Side-chain changes in a nanobody against a DUF977 family protein

An arginine projects from a helix of the target, a DUF977 family protein, amid leucine, isoleucine and glutamate side chains. This helix and a nearby helical stretch bearing methionine and phenylalanine form the site for the binder, a nanobody. All structures and binding effects here are computed, and none is measured.

Target sequence: MARKKTDKERTLIINRIIELVKEQGRITTNDVVAMFGLHRTTAEKYLRVAVEQGGLVRHGRCGIFRDLRATIDFDLKRFSHNKAAA

Starting binder sequence: QVQLVESGGGLAQAGGSLRLSCAASGRTIDDYFVAWFRQPPGKEREFVAAGYWFMGGTYYADSVKGRFTISRDNAKNTVYLQMNSLKPEDTAVYYCAASRLARPWRAEEYDYWGQGTQVTVSS

This is the structural model for those sequences.
Amino acid sequence: MARKKTDKERTLIINRIIELVKEQGRITTNDVVAMFGLHRTTAEKYLRVAVEQGGLVRHGRCGIFRDLRATIDFDLKRFSHNKAAA
Amino acid sequence: QVQLVESGGGLAQAGGSLRLSCAASGRTIDDYFVAWFRQPPGKEREFVAAGYWFMGGTYYADSVKGRFTISRDNAKNTVYLQMNSLKPEDTAVYYCAASRLARPWRAEEYDYWGQGTQVTVSS
């Protein structure tokens, strides 16, 4: 259920998004919608702020990434012959 | 690291109730998605319920909505699954899982898993 967020709730969610991207390398709009119960348009708005405030990198429709290196690593995996790596 | 231990499984009659517990140790799970999955006999593991108490979100499979409730005890670092109106098809091994980032219903996105607790519902 997508209830309108207060300014404080919005800030907490945006900061959590930044934290998660820095830890995990990548987040998508679908992740944000599912995790926080947001409408898609709200999730996109929060992601734009997270990019600006967190110094993150938008990579087309692939999501929001920690940095340029993370986008390169992502592209290499999806365009190349992947081998299992843990 | 996080260790998860399920408890509370057992035998119940159809229409009865059970409460499962998922006790976490190693780290507080305040900021984690915590979910219950189950594996019925001879079937693949399936999503049951999840919670993300950072912003108060809970998620349920259609088959359990209105019958099962996921909750958390803040002081005990423990998540519960209250199962009411049990049916024989609820028979399964129930697993607790946790992760910092996950779509609630996607088992492969959870980092930590318990060993499971058997729930058996007889007619």

Numbering runs sequentially along each chain and follows no antibody scheme. The binder's CDR1 and CDR2 loops lie around the target's Arg16 and Phe36, while CDR3 reaches from its Glu19 to its Ala34. Each mutant is made from, and compared with, the best design so far, called the incumbent. Every change is in the binder.

With Tyr52Asp/Leu101Gly installed, the binder is predicted to be far inferior. In the incumbent, Tyr52 of CDR2 hydrogen-bonds to the target's Arg16 and packs against Met35 and Phe36, while Leu101 of CDR3 rests on the target's Leu20, Gln24, Ile27 and Met35. The mutant cannot be placed reliably on the target. Both changes remove nonpolar surface, a plausible cause, but their shares cannot be separated.

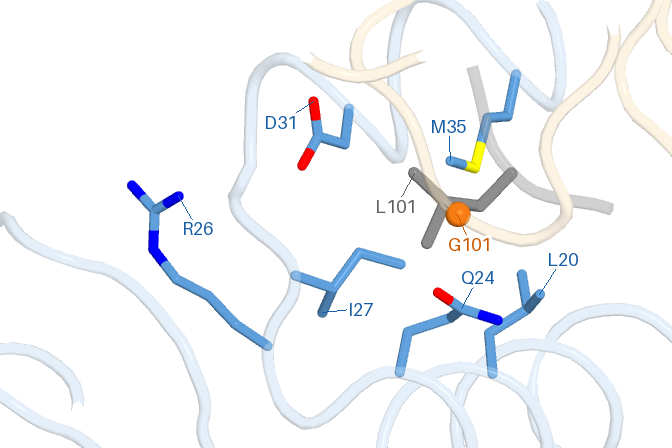
Leu101Gly, with the old side chain in gray, the new residue in orange and the target's Leu20, Gln24, Ile27 and Met35 in blue. These views use one predicted model apiece and draw its polar contacts as dashes; a bond that most other predictions lack is treated as absent in the text.

Bearing Tyr52His, the binder is expected to bind much less strongly, and its position becomes uncertain. Histidine is aromatic and can hydrogen-bond, but it is shorter and more polar than tyrosine. It probably cannot reach the target's Arg16 while covering Met35 and Phe36.

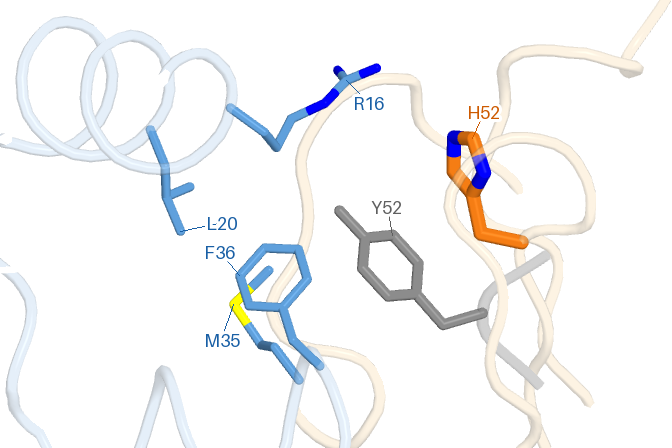
Tyr52His beside the target's Arg16, Leu20, Met35 and Phe36.

Asp31Met/Phe33Ser is, by prediction, a large loss for binding. In CDR1, the binder's Asp31 forms a salt bridge with the target's Arg16, and its Phe33 lies against the target's Met35. The mutant gives up both the charge and the ring, and no dependable complex emerges. Either change could be responsible.

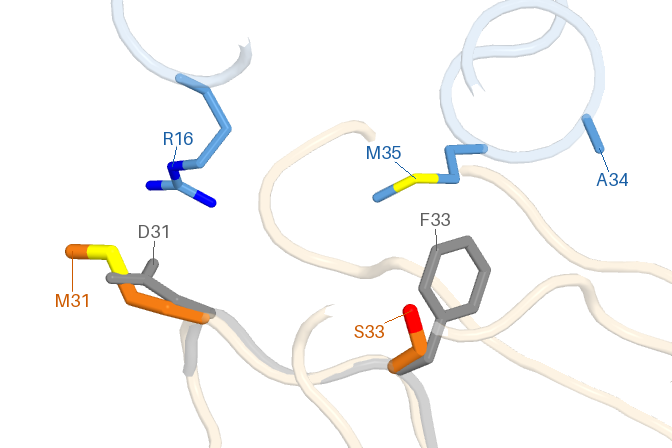
Asp31Met/Phe33Ser laid onto the incumbent's pose, with the target's Arg16, Ala34 and Met35.

Were the binder to take on Phe54Tyr, the predicted result would be a loss of binding. Phe54 of CDR2 sits among the target's Leu12, Ile13, Arg16 and Phe36, a largely nonpolar setting. The mutant has no well-defined binding mode, perhaps because the added hydroxyl lacks room or a partner there.

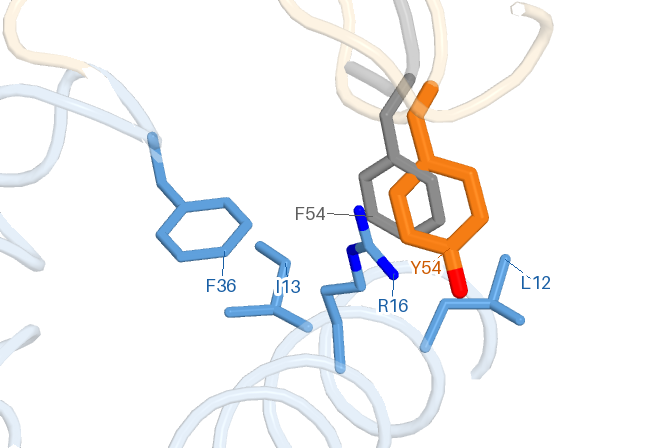
Phe54Tyr among the target's Leu12, Ile13, Arg16 and Phe36.

After Tyr52Ala, the binder is modelled as binding far more loosely, with no settled position. A methyl group can neither hydrogen-bond to the target's Arg16 nor span Met35 and Phe36. Together with the histidine result, this suggests that the position needs a long side chain.

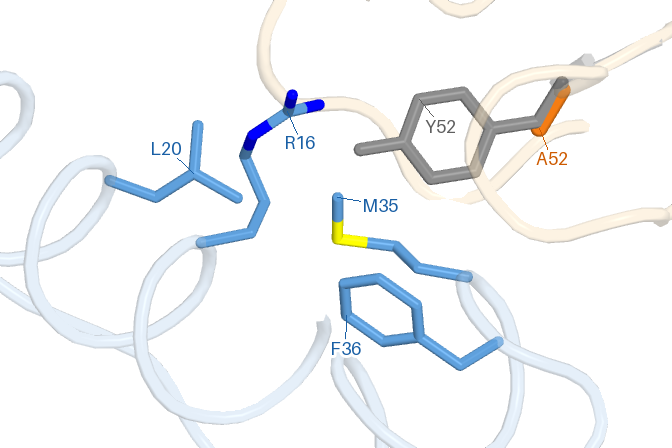
Tyr52Ala laid onto the incumbent's pose, with the target's Arg16, Leu20, Met35 and Phe36.

For Arg100Asn, the prediction is severe impairment. Arg100 of CDR3 forms salt bridges with the target's Glu19 and Glu23 and packs on Leu20, despite lying near the like-charged Arg16. Asparagine is short and neutral, so it presumably supplies neither the reach nor the charge, and the mutant docks without confidence.

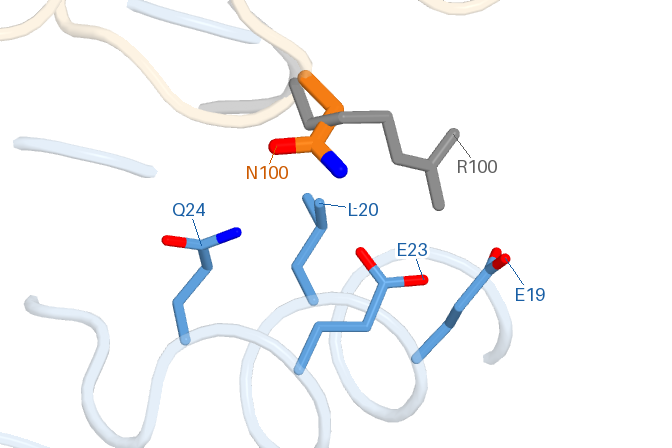
Arg100Asn laid onto the incumbent's pose, with the target's Glu19, Leu20, Glu23 and Gln24.

With Asp31Trp installed, the binder is expected to prove much poorer. Tryptophan can in principle stack on an arginine, but here it replaces a salt bridge to the target's Arg16 and yields no trustworthy arrangement. Lost charge and added bulk are both possible causes.

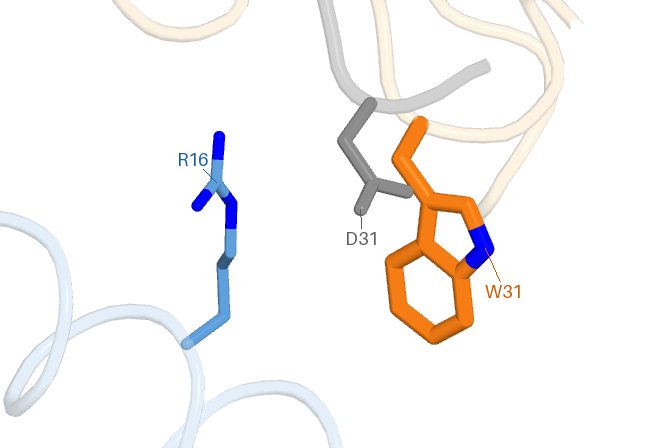
Asp31Trp next to the target's Arg16.

Bearing Gly57Pro, the binder is predicted to bind much more strongly. Gly57 of CDR2 has no steady contact, whereas proline packs against the target's Phe36 and Gly37. Its ring adds nonpolar surface and may also stiffen the loop that carries Tyr52 and Phe54. Elsewhere, Arg100 gains packing on the target's Glu23 and Gln24, the binder's Asp31 stops packing on Arg16 but keeps its salt bridge, and Pro104 and Trp105 ease off the target's Ala34. This mutant becomes the incumbent.

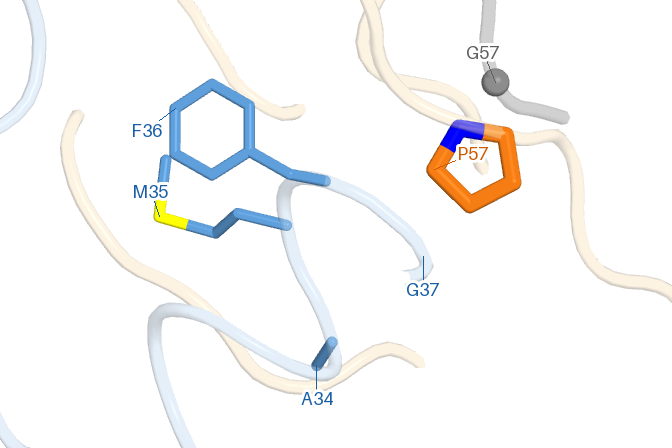
Gly57Pro with the target's Ala34, Met35, Phe36 and Gly37.

Asp31Phe/Arg100Glu amounts to a heavy predicted loss, and the complex is left unresolved. The first change removes the acid paired with the target's Arg16. The second puts a negative charge where arginine paired with the target's Glu23, which should be repulsive. Both are plausible causes, and this mutant does not distinguish them.

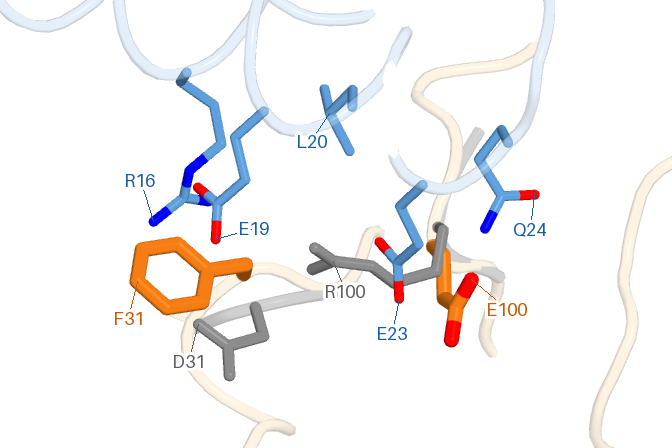
Asp31Phe/Arg100Glu laid onto the incumbent's pose, with the target's Arg16, Glu19, Leu20, Glu23 and Gln24.

Were the binder to take on Arg100Lys, its computed binding would fall sharply. Lysine keeps the salt bridge and packing with the target's Glu23 but loses Leu20 and Gln24. The neighboring Leu101 also leaves Leu20 and picks up the target's Asp31. Positive charge alone thus seems insufficient, and arginine's longer side chain and flat guanidinium group probably matter for packing.

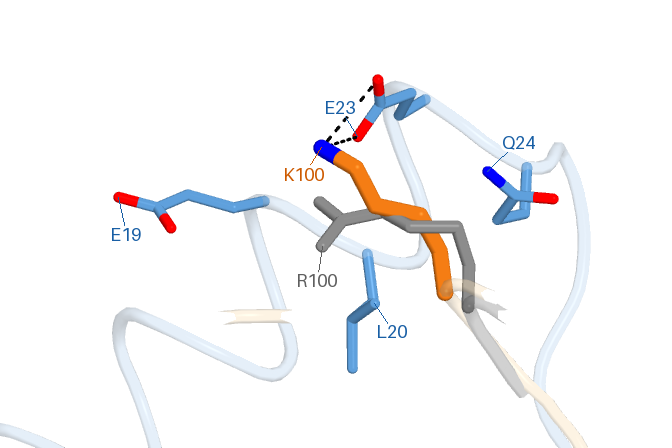
Arg100Lys with the target's Glu19, Leu20, Glu23 and Gln24.

After Phe54Tyr/Gly56Ser, the binder is expected to hold far more loosely, and its placement is unreliable. In the incumbent, Phe54 contacts the target's Leu12, Arg16 and Phe36, while Gly56 only grazes Met35 and Phe36. Tyrosine was already unfavorable alone in the starting design. Serine may crowd or strain the loop, but its effect is not isolated.

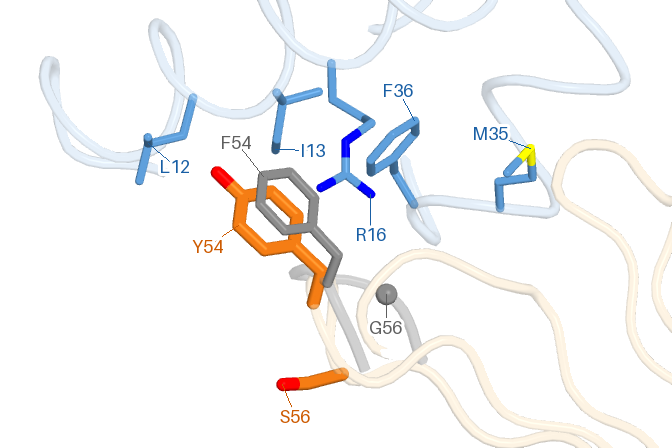
Phe54Tyr/Gly56Ser laid onto the incumbent's pose, with the target's Leu12, Ile13, Arg16, Met35 and Phe36.

For Leu101Asn, the modelled effect is a major impairment, with no convincing fit to the target. Asparagine is close to leucine in size but brings a polar amide to the patch formed by the target's Leu20, Gln24, Ile27 and Met35. This patch appears to need hydrophobic bulk, which the earlier glycine also lacks.

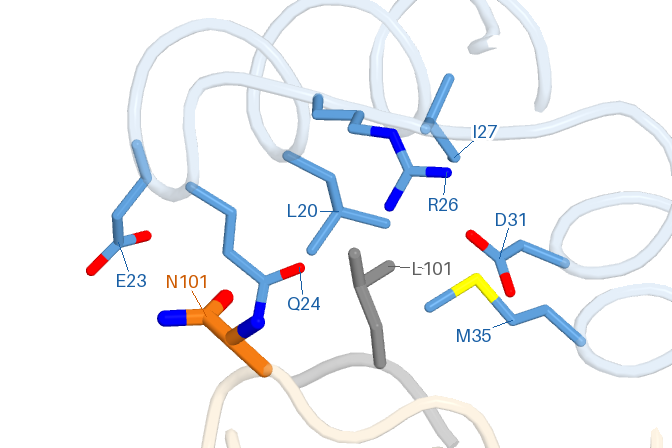
Leu101Asn with the target's Leu20, Gln24, Ile27 and Met35.

With Phe33Thr/Tyr59Leu installed, the binder is predicted to be roughly equivalent. Thr33 loses the contact that phenylalanine made with the target's Met35. In CDR2, Tyr59 packed on the target's Ala34 and hydrogen-bonded to its backbone, whereas leucine just brushes it. The binder shifts: its Asp31 gains a backbone hydrogen bond to Arg16, Leu101 picks up the target's Glu19 and Glu23, and Arg100 loses Leu20 and Glu23, salt bridge included. The new contacts may offset the lost ones. The incumbent is retained.

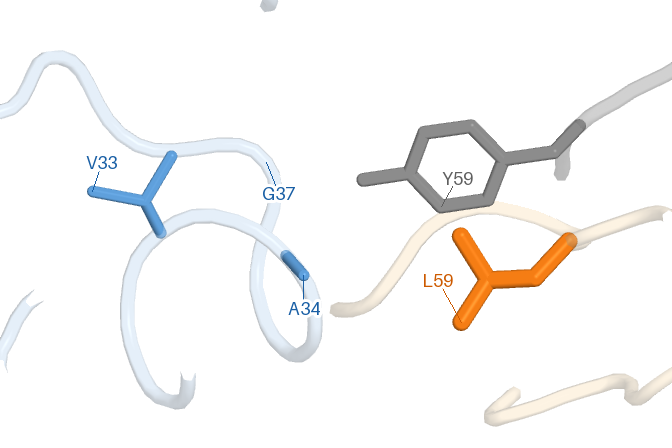
Tyr59Leu beside the target's Val33, Ala34 and Gly37.

Bearing Tyr52Phe, the binder is computed to bind far less strongly and has no secure orientation. The ring that packed on the target's Met35 and Phe36 remains, and only the hydroxyl is removed. This points to the hydrogen bond with Arg16 as a key feature, consistent with the other replacements at this position.

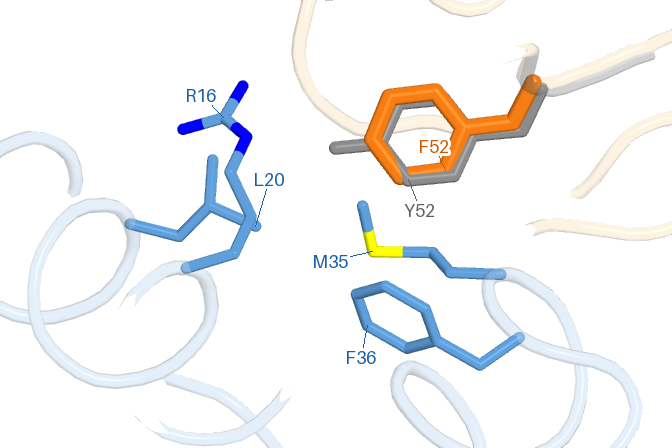
Tyr52Phe with the target's Arg16, Leu20, Met35 and Phe36.

Phe54His registers as a large predicted loss, leaving the binding geometry in doubt. A smaller, polar ring replaces the one lying against the target's Leu12, Arg16 and Phe36. Since the larger tyrosine is also disfavored, polarity is the simplest shared explanation.

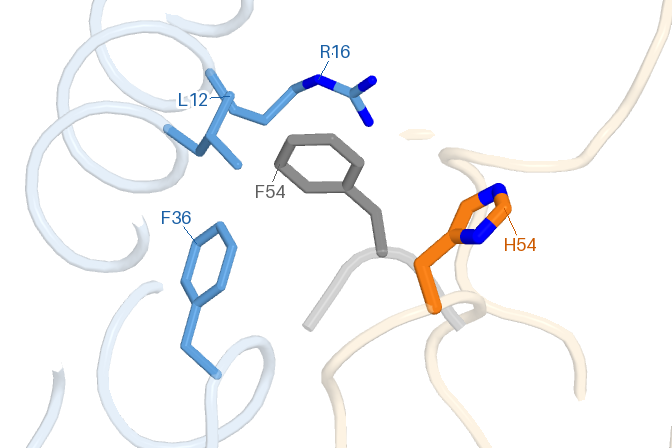
Phe54His laid onto the incumbent's pose, with the target's Leu12, Arg16 and Phe36.

Were the binder to take on Met55Leu/Pro104Leu, the predicted result would be an improvement in binding. In CDR2, Leu55 keeps methionine's packing on the target's Glu9, Leu12 and Ile13 and adds a backbone hydrogen bond to Lys5. In CDR3, Leu104 packs on the target's Ala34, which proline scarcely reached. The binder's Phe33 loses its contact with Met35. A closer fit at either position could explain the gain, so neither change is credited alone. Both are carried into the new incumbent.

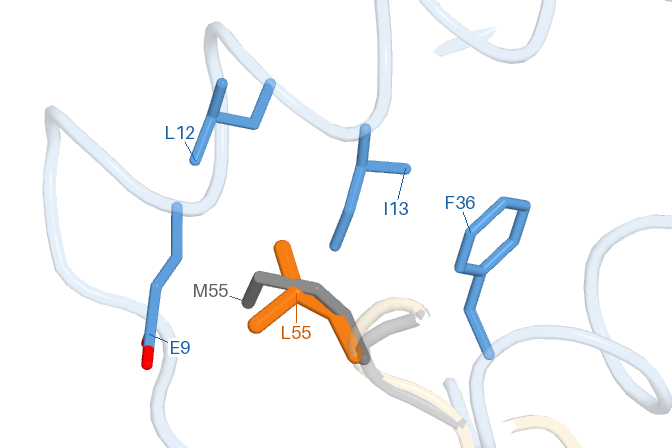
Met55Leu with the target's Glu9, Leu12, Ile13 and Phe36.

After Leu55Glu, the binder is expected to bind much more loosely, and no firm docking is found. Leucine covered the target's Glu9, Leu12 and Ile13. A carboxylate there would face nonpolar side chains and a like charge, which the nearby Lys5 apparently cannot offset. The change is not kept.

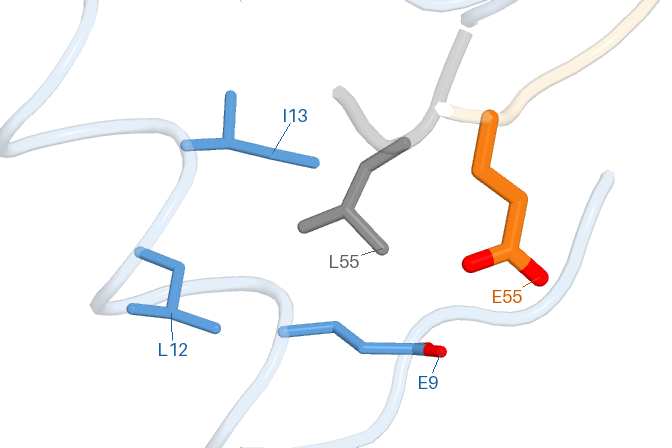
Leu55Glu laid onto the incumbent's pose, with the target's Glu9, Leu12 and Ile13.

The best design overall is Met55Leu/Gly57Pro/Pro104Leu, which has a confidently modelled interface and is predicted to bind far better than the starting binder.

Final binder sequence: QVQLVESGGGLAQAGGSLRLSCAASGRTIDDYFVAWFRQPPGKEREFVAAGYWFLGPTYYADSVKGRFTISRDNAKNTVYLQMNSLKPEDTAVYYCAASRLARLWRAEEYDYWGQGTQVTVSS

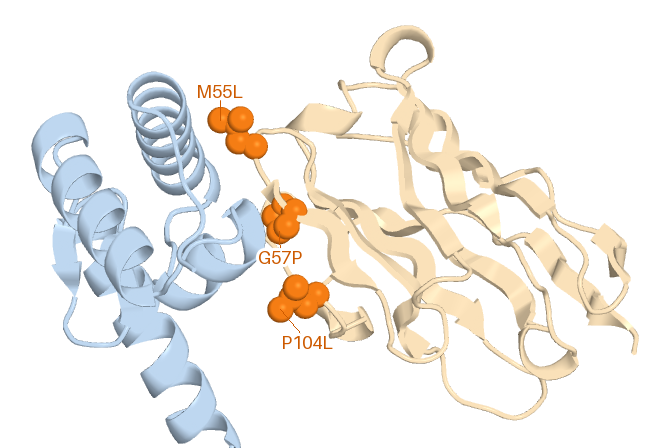
The final complex, with the target in pale blue, the binder in pale orange and the side chains that differ from the start as orange spheres.

The predictions favor a binder that covers this target's nonpolar patches and places specific polar groups beside them. In CDR2, that means tyrosine at 52 to hydrogen-bond with the target's Arg16 over Met35 and Phe36, phenylalanine at 54 against Leu12 and Arg16, a hydrophobic residue such as leucine at 55 on Leu12 and Ile13, and proline at 57 against Phe36 and Gly37. In CDR3, it means arginine at 100 to pair with the target's Glu19 and Glu23 while packing on Leu20, and leucine at 101 on Leu20, Ile27 and Met35. Leucine at 104, against Ala34, is supported only together with Leu55.

The final model also pairs the binder's Arg27 with the target's Glu23 and its Arg103 with the target's Asp31, though neither is tested. Positions 33 and 59 tolerate at least one joint replacement. The binder's Asp31 is best retained, since every mutant lacking it fares poorly, although its salt bridge is not among the final contacts. The predictions argue against polar or charged side chains at 54, 55 and 101, and against even conservative replacements for Tyr52 and Arg100.